# Substitutions in a nanobody designed against a helix-turn-helix regulator

The target was a helix-turn-helix transcriptional regulator from Alphaproteobacteria.

Target sequence: MSDVARSFAMSEATFRRSLARSGLGFSRVLQNTRLEKGLALLQATDAPISQIALECGFKTPSHFSDSFKKRFGIKPKAIRSAGD

Starting nanobody (VHH), numbered sequentially: QVQLVESGGGLVQAGGSLRLSCAVSGRTSSIDYAGWFRQAPGKEREFVATIHWRVGSTLYADSVKGRFTISRDTAKNMVFLQMNSLKIEDTALYYCAVAFLLYTDELRYPELWDYWGQGTQVTVSS

Computed backbone of the complex, before any changes:
Amino acid sequence: MSDVARSFAMSEATFRRSLARSGLGFSRVLQNTRLEKGLALLQATDAPISQIALECGFKTPSHFSDSFKKRFGIKPKAIRSAGD
Amino acid sequence: QVQLVESGGGLVQAGGSLRLSCAVSGRTSSIDYAGWFRQAPGKEREFVATIHWRVGSTLYADSVKGRFTISRDTAKNMVFLQMNSLKIEDTALYYCAVAFLLYTDELRYPELWDYWGQGTQVTVSS
Repeated sequence: MSDVARSFAMSEATFRRSLARSGLGFSRVLQNTRLEKGLALLQATDAPISQIALECGFKTPSHFSDSFKKRFGIKPKAIRSAGD
Repeated sequence: QVQLVESGGGLVQAGGSLRLSCAVSGRTSSIDYAGWFRQAPGKEREFVATIHWRVGSTLYADSVKGRFTISRDTAKNMVFLQMNSLKIEDTALYYCAVAFLLYTDELRYPELWDYWGQGTQVTVSS
């Protein structure tokens, strides 16, 4: 590893970020699965967002909404405003 | 395997416009985000704009907000960058990229994107 001709500092930072993506932790995988379920329920049903949040395994609607926006770049309510 | 091919670059006068296109082929069913990055000589590759493939939400670098517009055509597997009011500082090699799973706070990091095109040169002259 230290014999690699590339810059160690830049290579190491790039390497760590690449490993994090390829080896997604169980928690990150579970949260993405929950958020994908949330997107599907928002698009397919009229259920209240608070009910969808609980159904997807989030403690609160605000945690669901924040996590959803961090993942998809848009709030759950906006999905329905655009589609409904 | 995903391949990306950019086109539409060229020489343009300051204040002018260009439209970049990116054709995405191969295993495209799992695309999560698409985006444009750029690299000027002697500088690091930098984030320009991203779009979520299914939802259509966008994010722009502050330096291009209001001047550039990213879009995609999911039926044709195309990504576009409309560049208006071009400045000399926009001169760079422009890259198209796709990713299969990213969160919005990860989008600006080029090393986290999965597939890249070869780039198309944009040169803005006075």

All structures and changes in binding described here were computed, not measured.

## Contacts around target residues K70 to F72

The first mutant carried T104V in the binder's CDR3. The threonine lay against K70, in a target helix, and hydrogen-bonded to the backbone of that residue through both its side chain and its main chain. The mutation was predicted to boost affinity for the target, and it entered the parent sequence. Valine kept the main-chain bond and the packing but gave up the side-chain bond, while binder D32 came close to the like-charged target E36. Valine is shaped like threonine with a methyl in place of the hydroxyl, so the gain suggested that nonpolar contact with K70 was worth more than the lost bond.

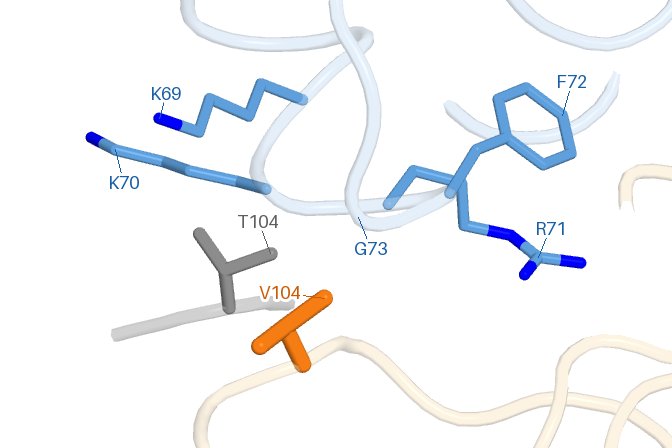
T104V, with the old side chain in gray, the new one in orange and target residues K69 to G73 in blue. These views use one predicted model apiece and draw its polar contacts as dashes; the description keeps to bonds found in a majority of the models.

D32N altered a CDR1 aspartate that formed a salt bridge with target R71 and sat near target E36. Relative to the parent sequence, it made the nanobody a far poorer binder in the prediction and was discarded. The mutant could not be placed reliably on the target, so its contacts were unknown. Asparagine is about the size of aspartate but neutral, which pointed to the charge pairing with R71 as the important feature.

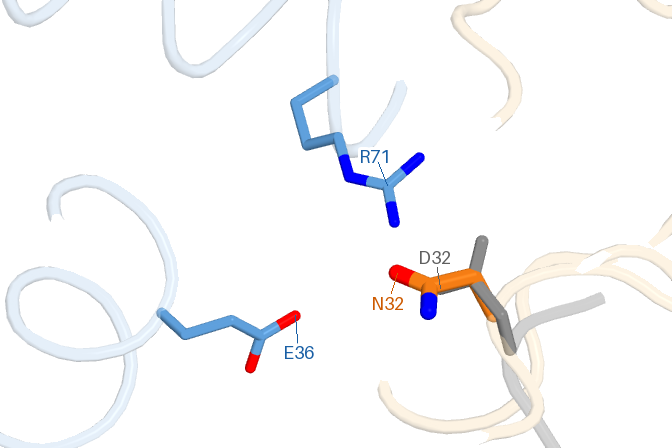
D32N, shown with target E36 and R71.

V104S replaced the new CDR3 valine, which rested against target K70 and shared a main-chain hydrogen bond with it. This amounted to a large downgrade in modelled binding, and valine stayed. Serine kept the main-chain bond and restored the side-chain bond that threonine had made, but it no longer packed against K70. The order of valine, then threonine, then serine suggested that this position rewarded nonpolar bulk, for which a hydroxyl was a poor substitute.

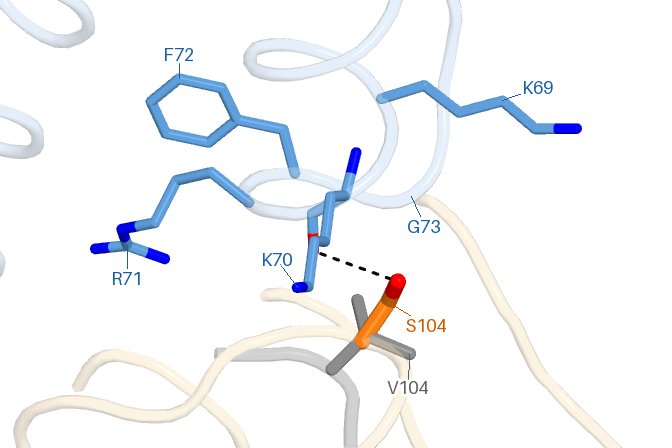
V104S, shown with target K69 to G73.

Y103H changed the neighbouring CDR3 tyrosine, whose ring lay against target R28, K70 and R71. The predicted outcome for engagement of the target was a heavy loss, and the substitution was dropped. No dependable model of the complex emerged. Lysine and arginine have long aliphatic stems that can support an aromatic ring, and the smaller, more polar histidine probably covered them less well.

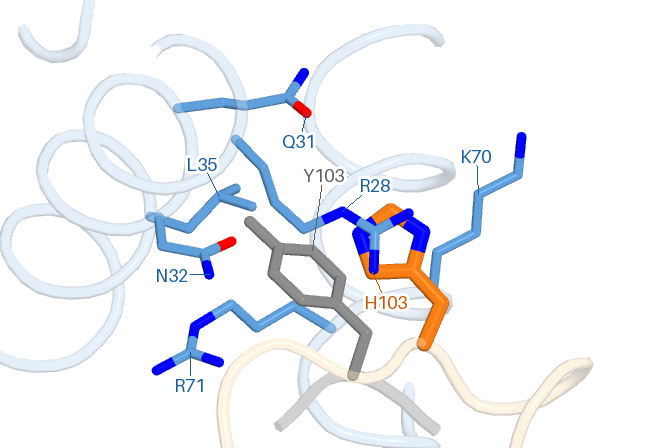
Y103H, shown with target residues including R28, K70 and R71.

Y33R was made in CDR1, where the tyrosine hydrogen-bonded to the backbone of target R71. The mutation compromised computed affinity and was not kept. Arginine preserved the hydrogen bond but put a positive charge next to that of R71. Elsewhere, binder V55, S57 and Y103 lost their packing with target I74, G73 and K70, respectively. Charge repulsion, together with the loss of the aromatic ring, may have loosened this part of the interface.

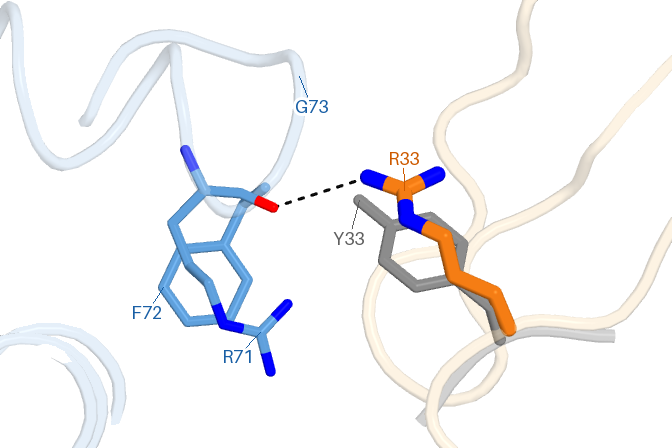
Y33R, shown with target R71, F72 and G73.

Y33W replaced the same tyrosine, the one bonded to the target's R71 backbone, with tryptophan. It was predicted to make the nanobody a better binder and became part of the parent sequence. The hydrogen bond disappeared, and the indole settled against target F72. Binder S57 also took over the contact with target I74 from binder V55. Since arginine had kept the bond and fared worse, aromatic contact with F72 appeared to be the more valuable interaction at this position.

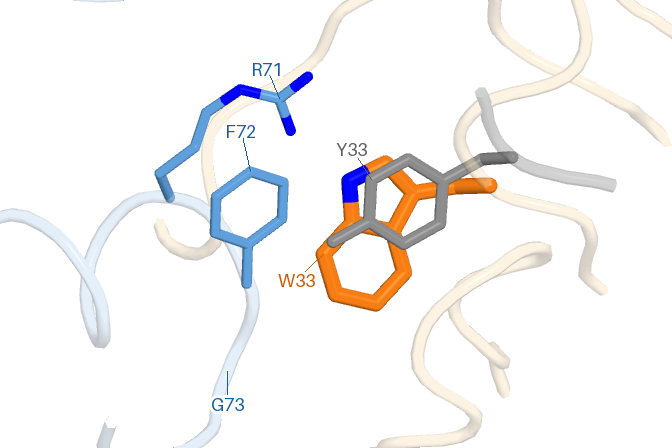
Y33W, shown with target R71, F72 and G73.

## CDR3 and CDR1 along the target helices

E111Q neutralized a CDR3 glutamate that had formed a salt bridge with target R17 in the starting design but now only leaned on target T14. In the model it was a neutral edit for binding, so the parent sequence was unchanged. Glutamine merely grazed T14 and R17, and a salt bridge appeared between binder D114 and target R21. The charge at position 111 seemed dispensable, although the new bridge could have masked a small cost.

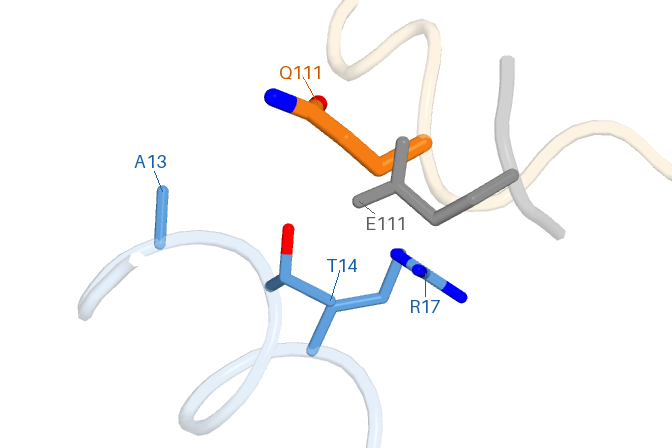
E111Q, shown with target A13, T14 and R17.

Y103W enlarged the CDR3 ring that, in the current parent sequence, contacted target R28 and R71. The computed outcome for target engagement was an improvement, and the substitution was carried forward alongside T104V and Y33W. Tryptophan retained those contacts and extended to target N32 and K70. Its broad face probably covered more of the surrounding side chains, and arginine and lysine can also make favorable cation–π interactions with an indole. Ring size was consistent with the whole series, in which histidine fared worst and tryptophan best.

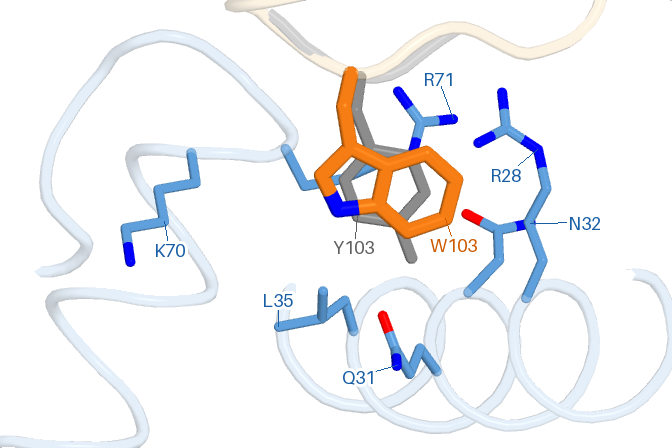
Y103W, shown with target residues including R28, N32, K70 and R71.

S30N changed a CDR1 serine that had no persistent contact with the target. The mutation left predicted affinity about where it was and was not adopted. Asparagine likewise stayed clear of the target, as might be expected for an exchange of small polar residues outside the interface. A hydrogen bond appeared between the backbone of binder L112 and target R21, without evident benefit.

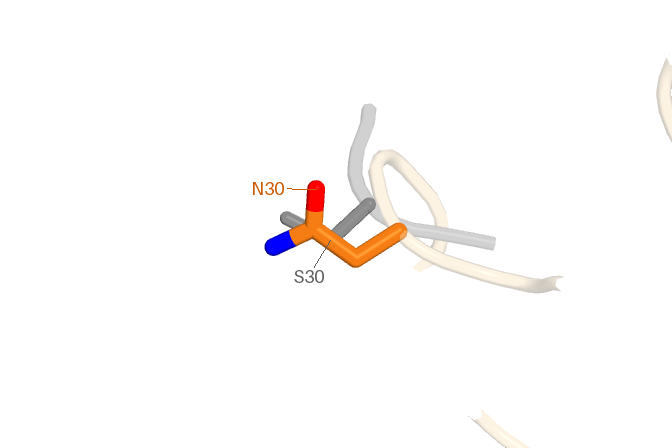
S30N, with no target residue close enough to be drawn.

E111G removed the side chain of the CDR3 glutamate, which by this stage only brushed target T14 and R17. The mutant was modelled as an equivalent binder to the parent sequence, which was retained. Glycine made no lasting contact with the target. Together with E111Q, this suggested that neither the charge nor the length of the side chain contributed much.

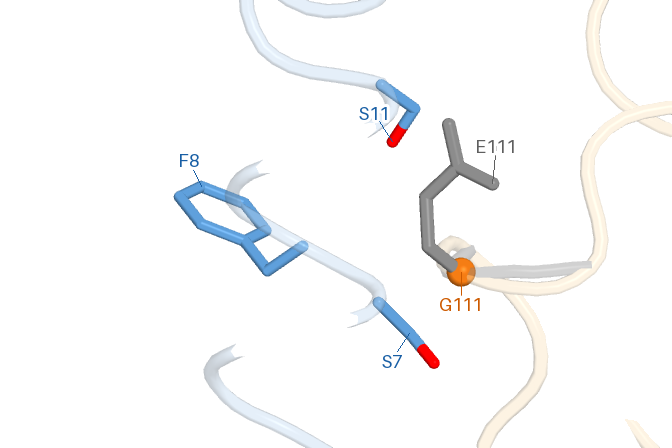
E111G, with the old binder laid onto the new pose and target S7, F8 and S11 drawn.

L107V shortened a CDR3 leucine that did not consistently touch the target. The substitution was predicted to be neutral for binding and was set aside. Valine did not engage the target either, so there was presumably no packing for the smaller side chain to lose.

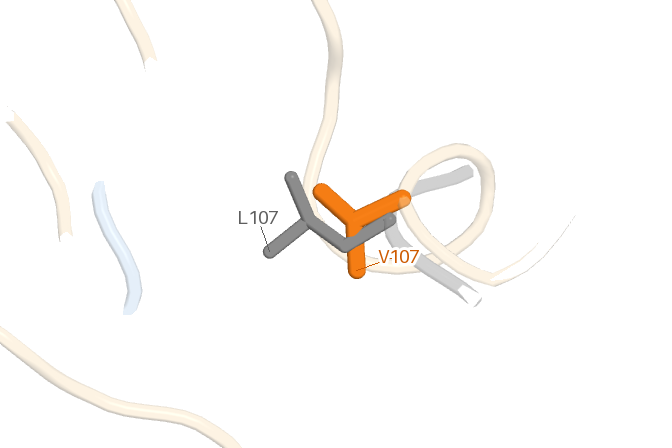
L107V, with no target residue near enough to be shown.

Y109F took the hydroxyl from a CDR3 tyrosine that also lacked a stable target contact. The predicted outcome was essentially no change, and tyrosine remained. Phenylalanine made only glancing contact with target R17, while binder V55 picked up contact with target F72. The hydroxyl had no steady partner on the target, which probably explained why its removal cost nothing apparent.

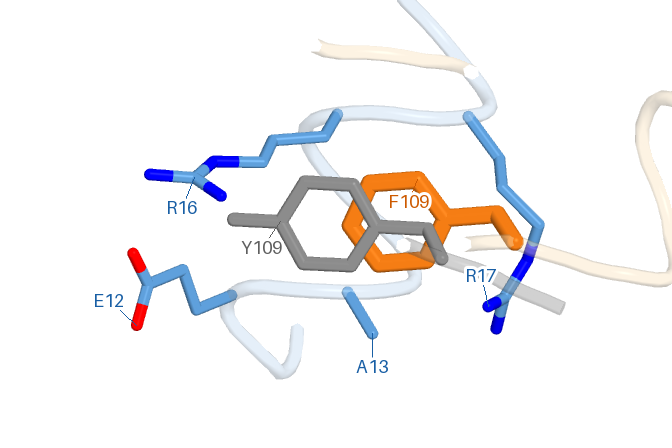
Y109F, shown with target E12, A13, R16 and R17.

## CDR2 at the target's G73–I74 loop

S57F replaced a CDR2 serine that hydrogen-bonded to the backbone of target F72 and lay along the loop residues G73 and I74. The mutation spared computed affinity without raising it and was not taken forward. Phenylalanine lost the hydrogen bond but stayed against G73 and I74, and binder V55 gained contacts with target F72 and I74. The added nonpolar contact may have roughly repaid the lost bond.

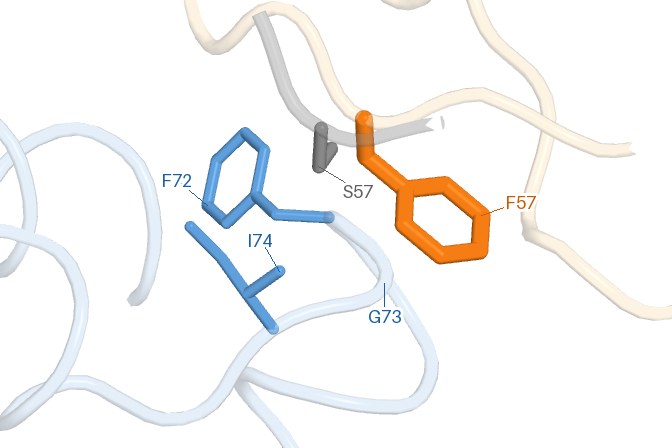
S57F, shown with target F72, G73 and I74.

## CDR3 and CDR1 near the target's arginines

Y109L put an aliphatic side chain in place of the CDR3 tyrosine that had no steady hold on the target. The mutant was predicted to bind about as well as the parent sequence and did not replace it. The binder shifted on the target, but leucine still formed no regular contact. An aromatic ring therefore did not seem to be required here.

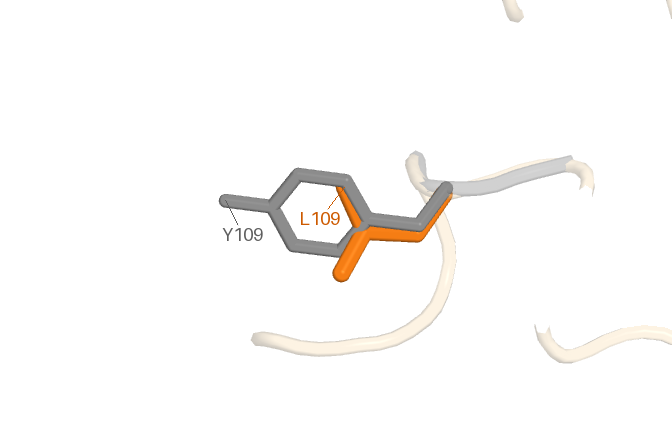
Y109L, with the old binder superimposed on the new pose and no target residue close enough to be drawn.

L112D introduced a negative charge at a CDR3 position where leucine only skimmed target R21. It was a neutral edit for modelled binding, and leucine was kept. Aspartate formed salt bridges with target R17 and R21, so the contacts alone did not explain the lack of gain. Ion pairs at the edge of an interface compete with water and may yield little net benefit.

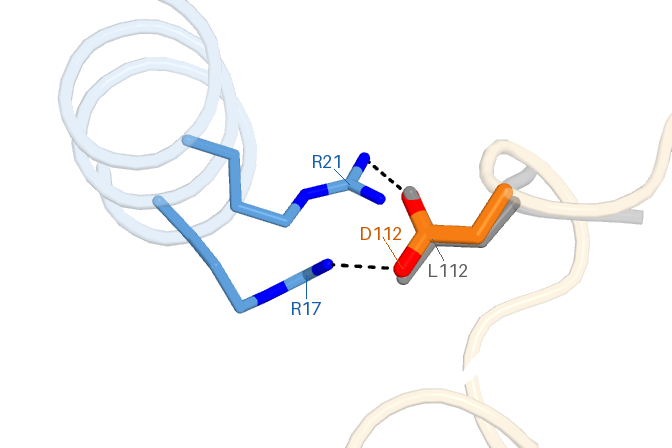
L112D, shown with target R17 and R21.

D32N was tested again, now in the parent sequence carrying W33, W103 and V104. The CDR1 aspartate still paired with target R71 and still lay near target E36. The predicted outcome for engagement was a severe loss, and aspartate was retained. This time the contacts could be read, and the binder's asparagine made a hydrogen bond to R71 in place of the salt bridge. A neutral bond apparently could not replace the ion pair, even though the substitution removed the like-charge clash with E36.

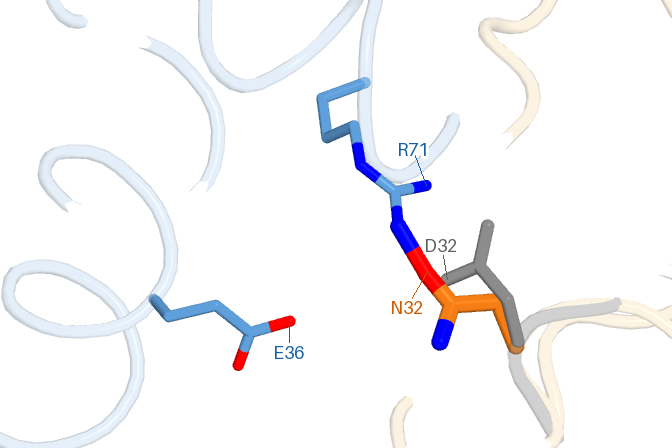
D32N, with the old binder laid onto the new pose and target E36 and R71 drawn.

Y109H placed a smaller, more polar ring at the CDR3 position where tyrosine made no sustained target contact. The mutation had little effect on predicted affinity and was not incorporated. The binder's placement shifted, and histidine found no lasting partner. Phenylalanine, leucine and histidine had all been tolerated, consistent with a position that contributed little to the interface.

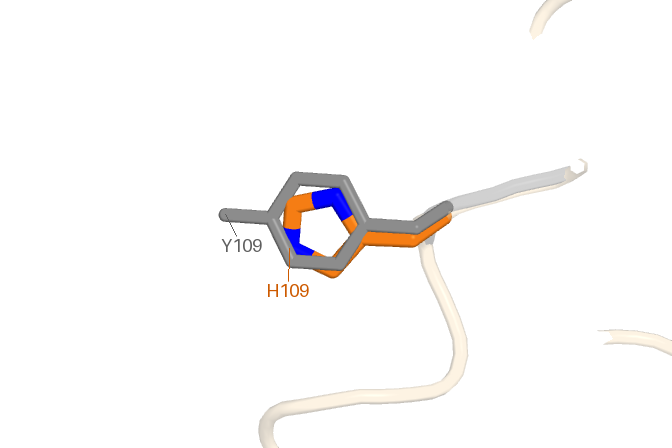
Y109H, with the old binder overlaid on the new pose and no target residue near enough to be shown.

L101M exchanged a CDR3 leucine that rested on target N32 for the more flexible methionine. Relative to the parent sequence, it gave an equivalent binder in the prediction and was left out. Methionine kept the N32 contact and also lay against target R28, to which its backbone formed a hydrogen bond. These added contacts did not account for the unchanged result, and either nonpolar side chain seemed adequate.

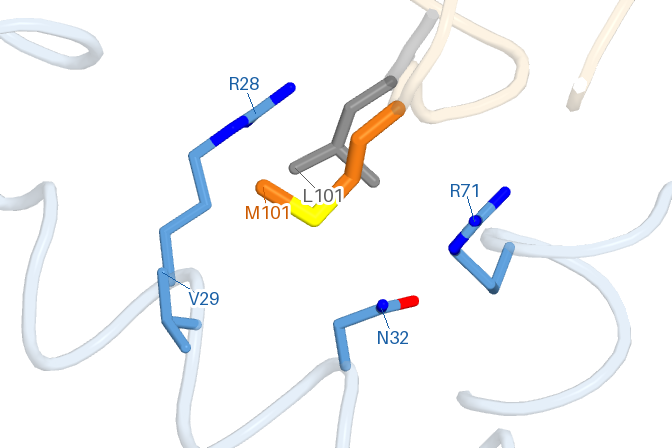
L101M, shown with target R28, V29, N32 and R71.

## The complete interface

The best design was Y33W+Y103W+T104V. It was predicted to bind far better than the starting nanobody, and its interface was modelled with confidence.

Final sequence: QVQLVESGGGLVQAGGSLRLSCAVSGRTSSIDWAGWFRQAPGKEREFVATIHWRVGSTLYADSVKGRFTISRDTAKNMVFLQMNSLKIEDTALYYCAVAFLLWVDELRYPELWDYWGQGTQVTVSS

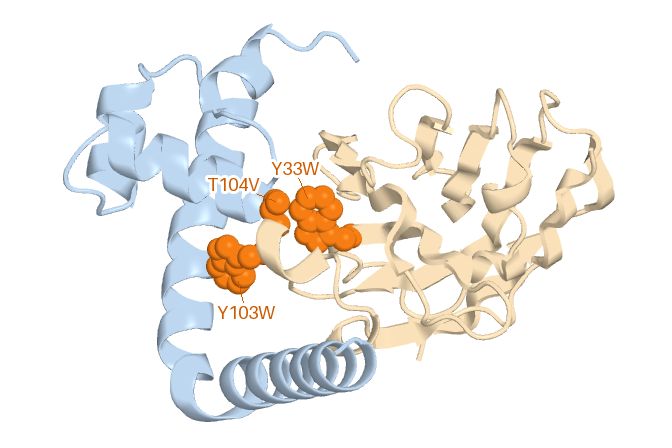
The whole final complex, with the target in pale blue, the binder in pale orange and the side chains that differ from the start as orange spheres.

The predictions favored a binder centered on target K70, R71 and F72 and the helical residues R28 and N32. Binder position 32 needed a negative charge to pair with R71. Positions 33 and 103 did best with tryptophan, the former against F72 and the latter across R28, N32, K70 and R71. Position 104 preferred the branched, nonpolar valine against K70, with its main-chain hydrogen bond intact.

Several supporting contacts were present in the final model but were never tested by substitution. Binder R54 and E106 formed salt bridges with target E36 and R28, respectively, and the backbone of binder L102 bonded to target R71. Binder H52 lay against target F72, and binder V55 against target L39 and I79.

The alternatives tried at binder positions 30, 57, 101, 107, 109, 111 and 112 made little predicted difference, even when they added salt bridges to target R17 and R21. The changes that the predictions disfavored were neutralizing binder D32, placing a positive charge at position 33 beside target R71, and putting smaller, more polar side chains at positions 103 and 104.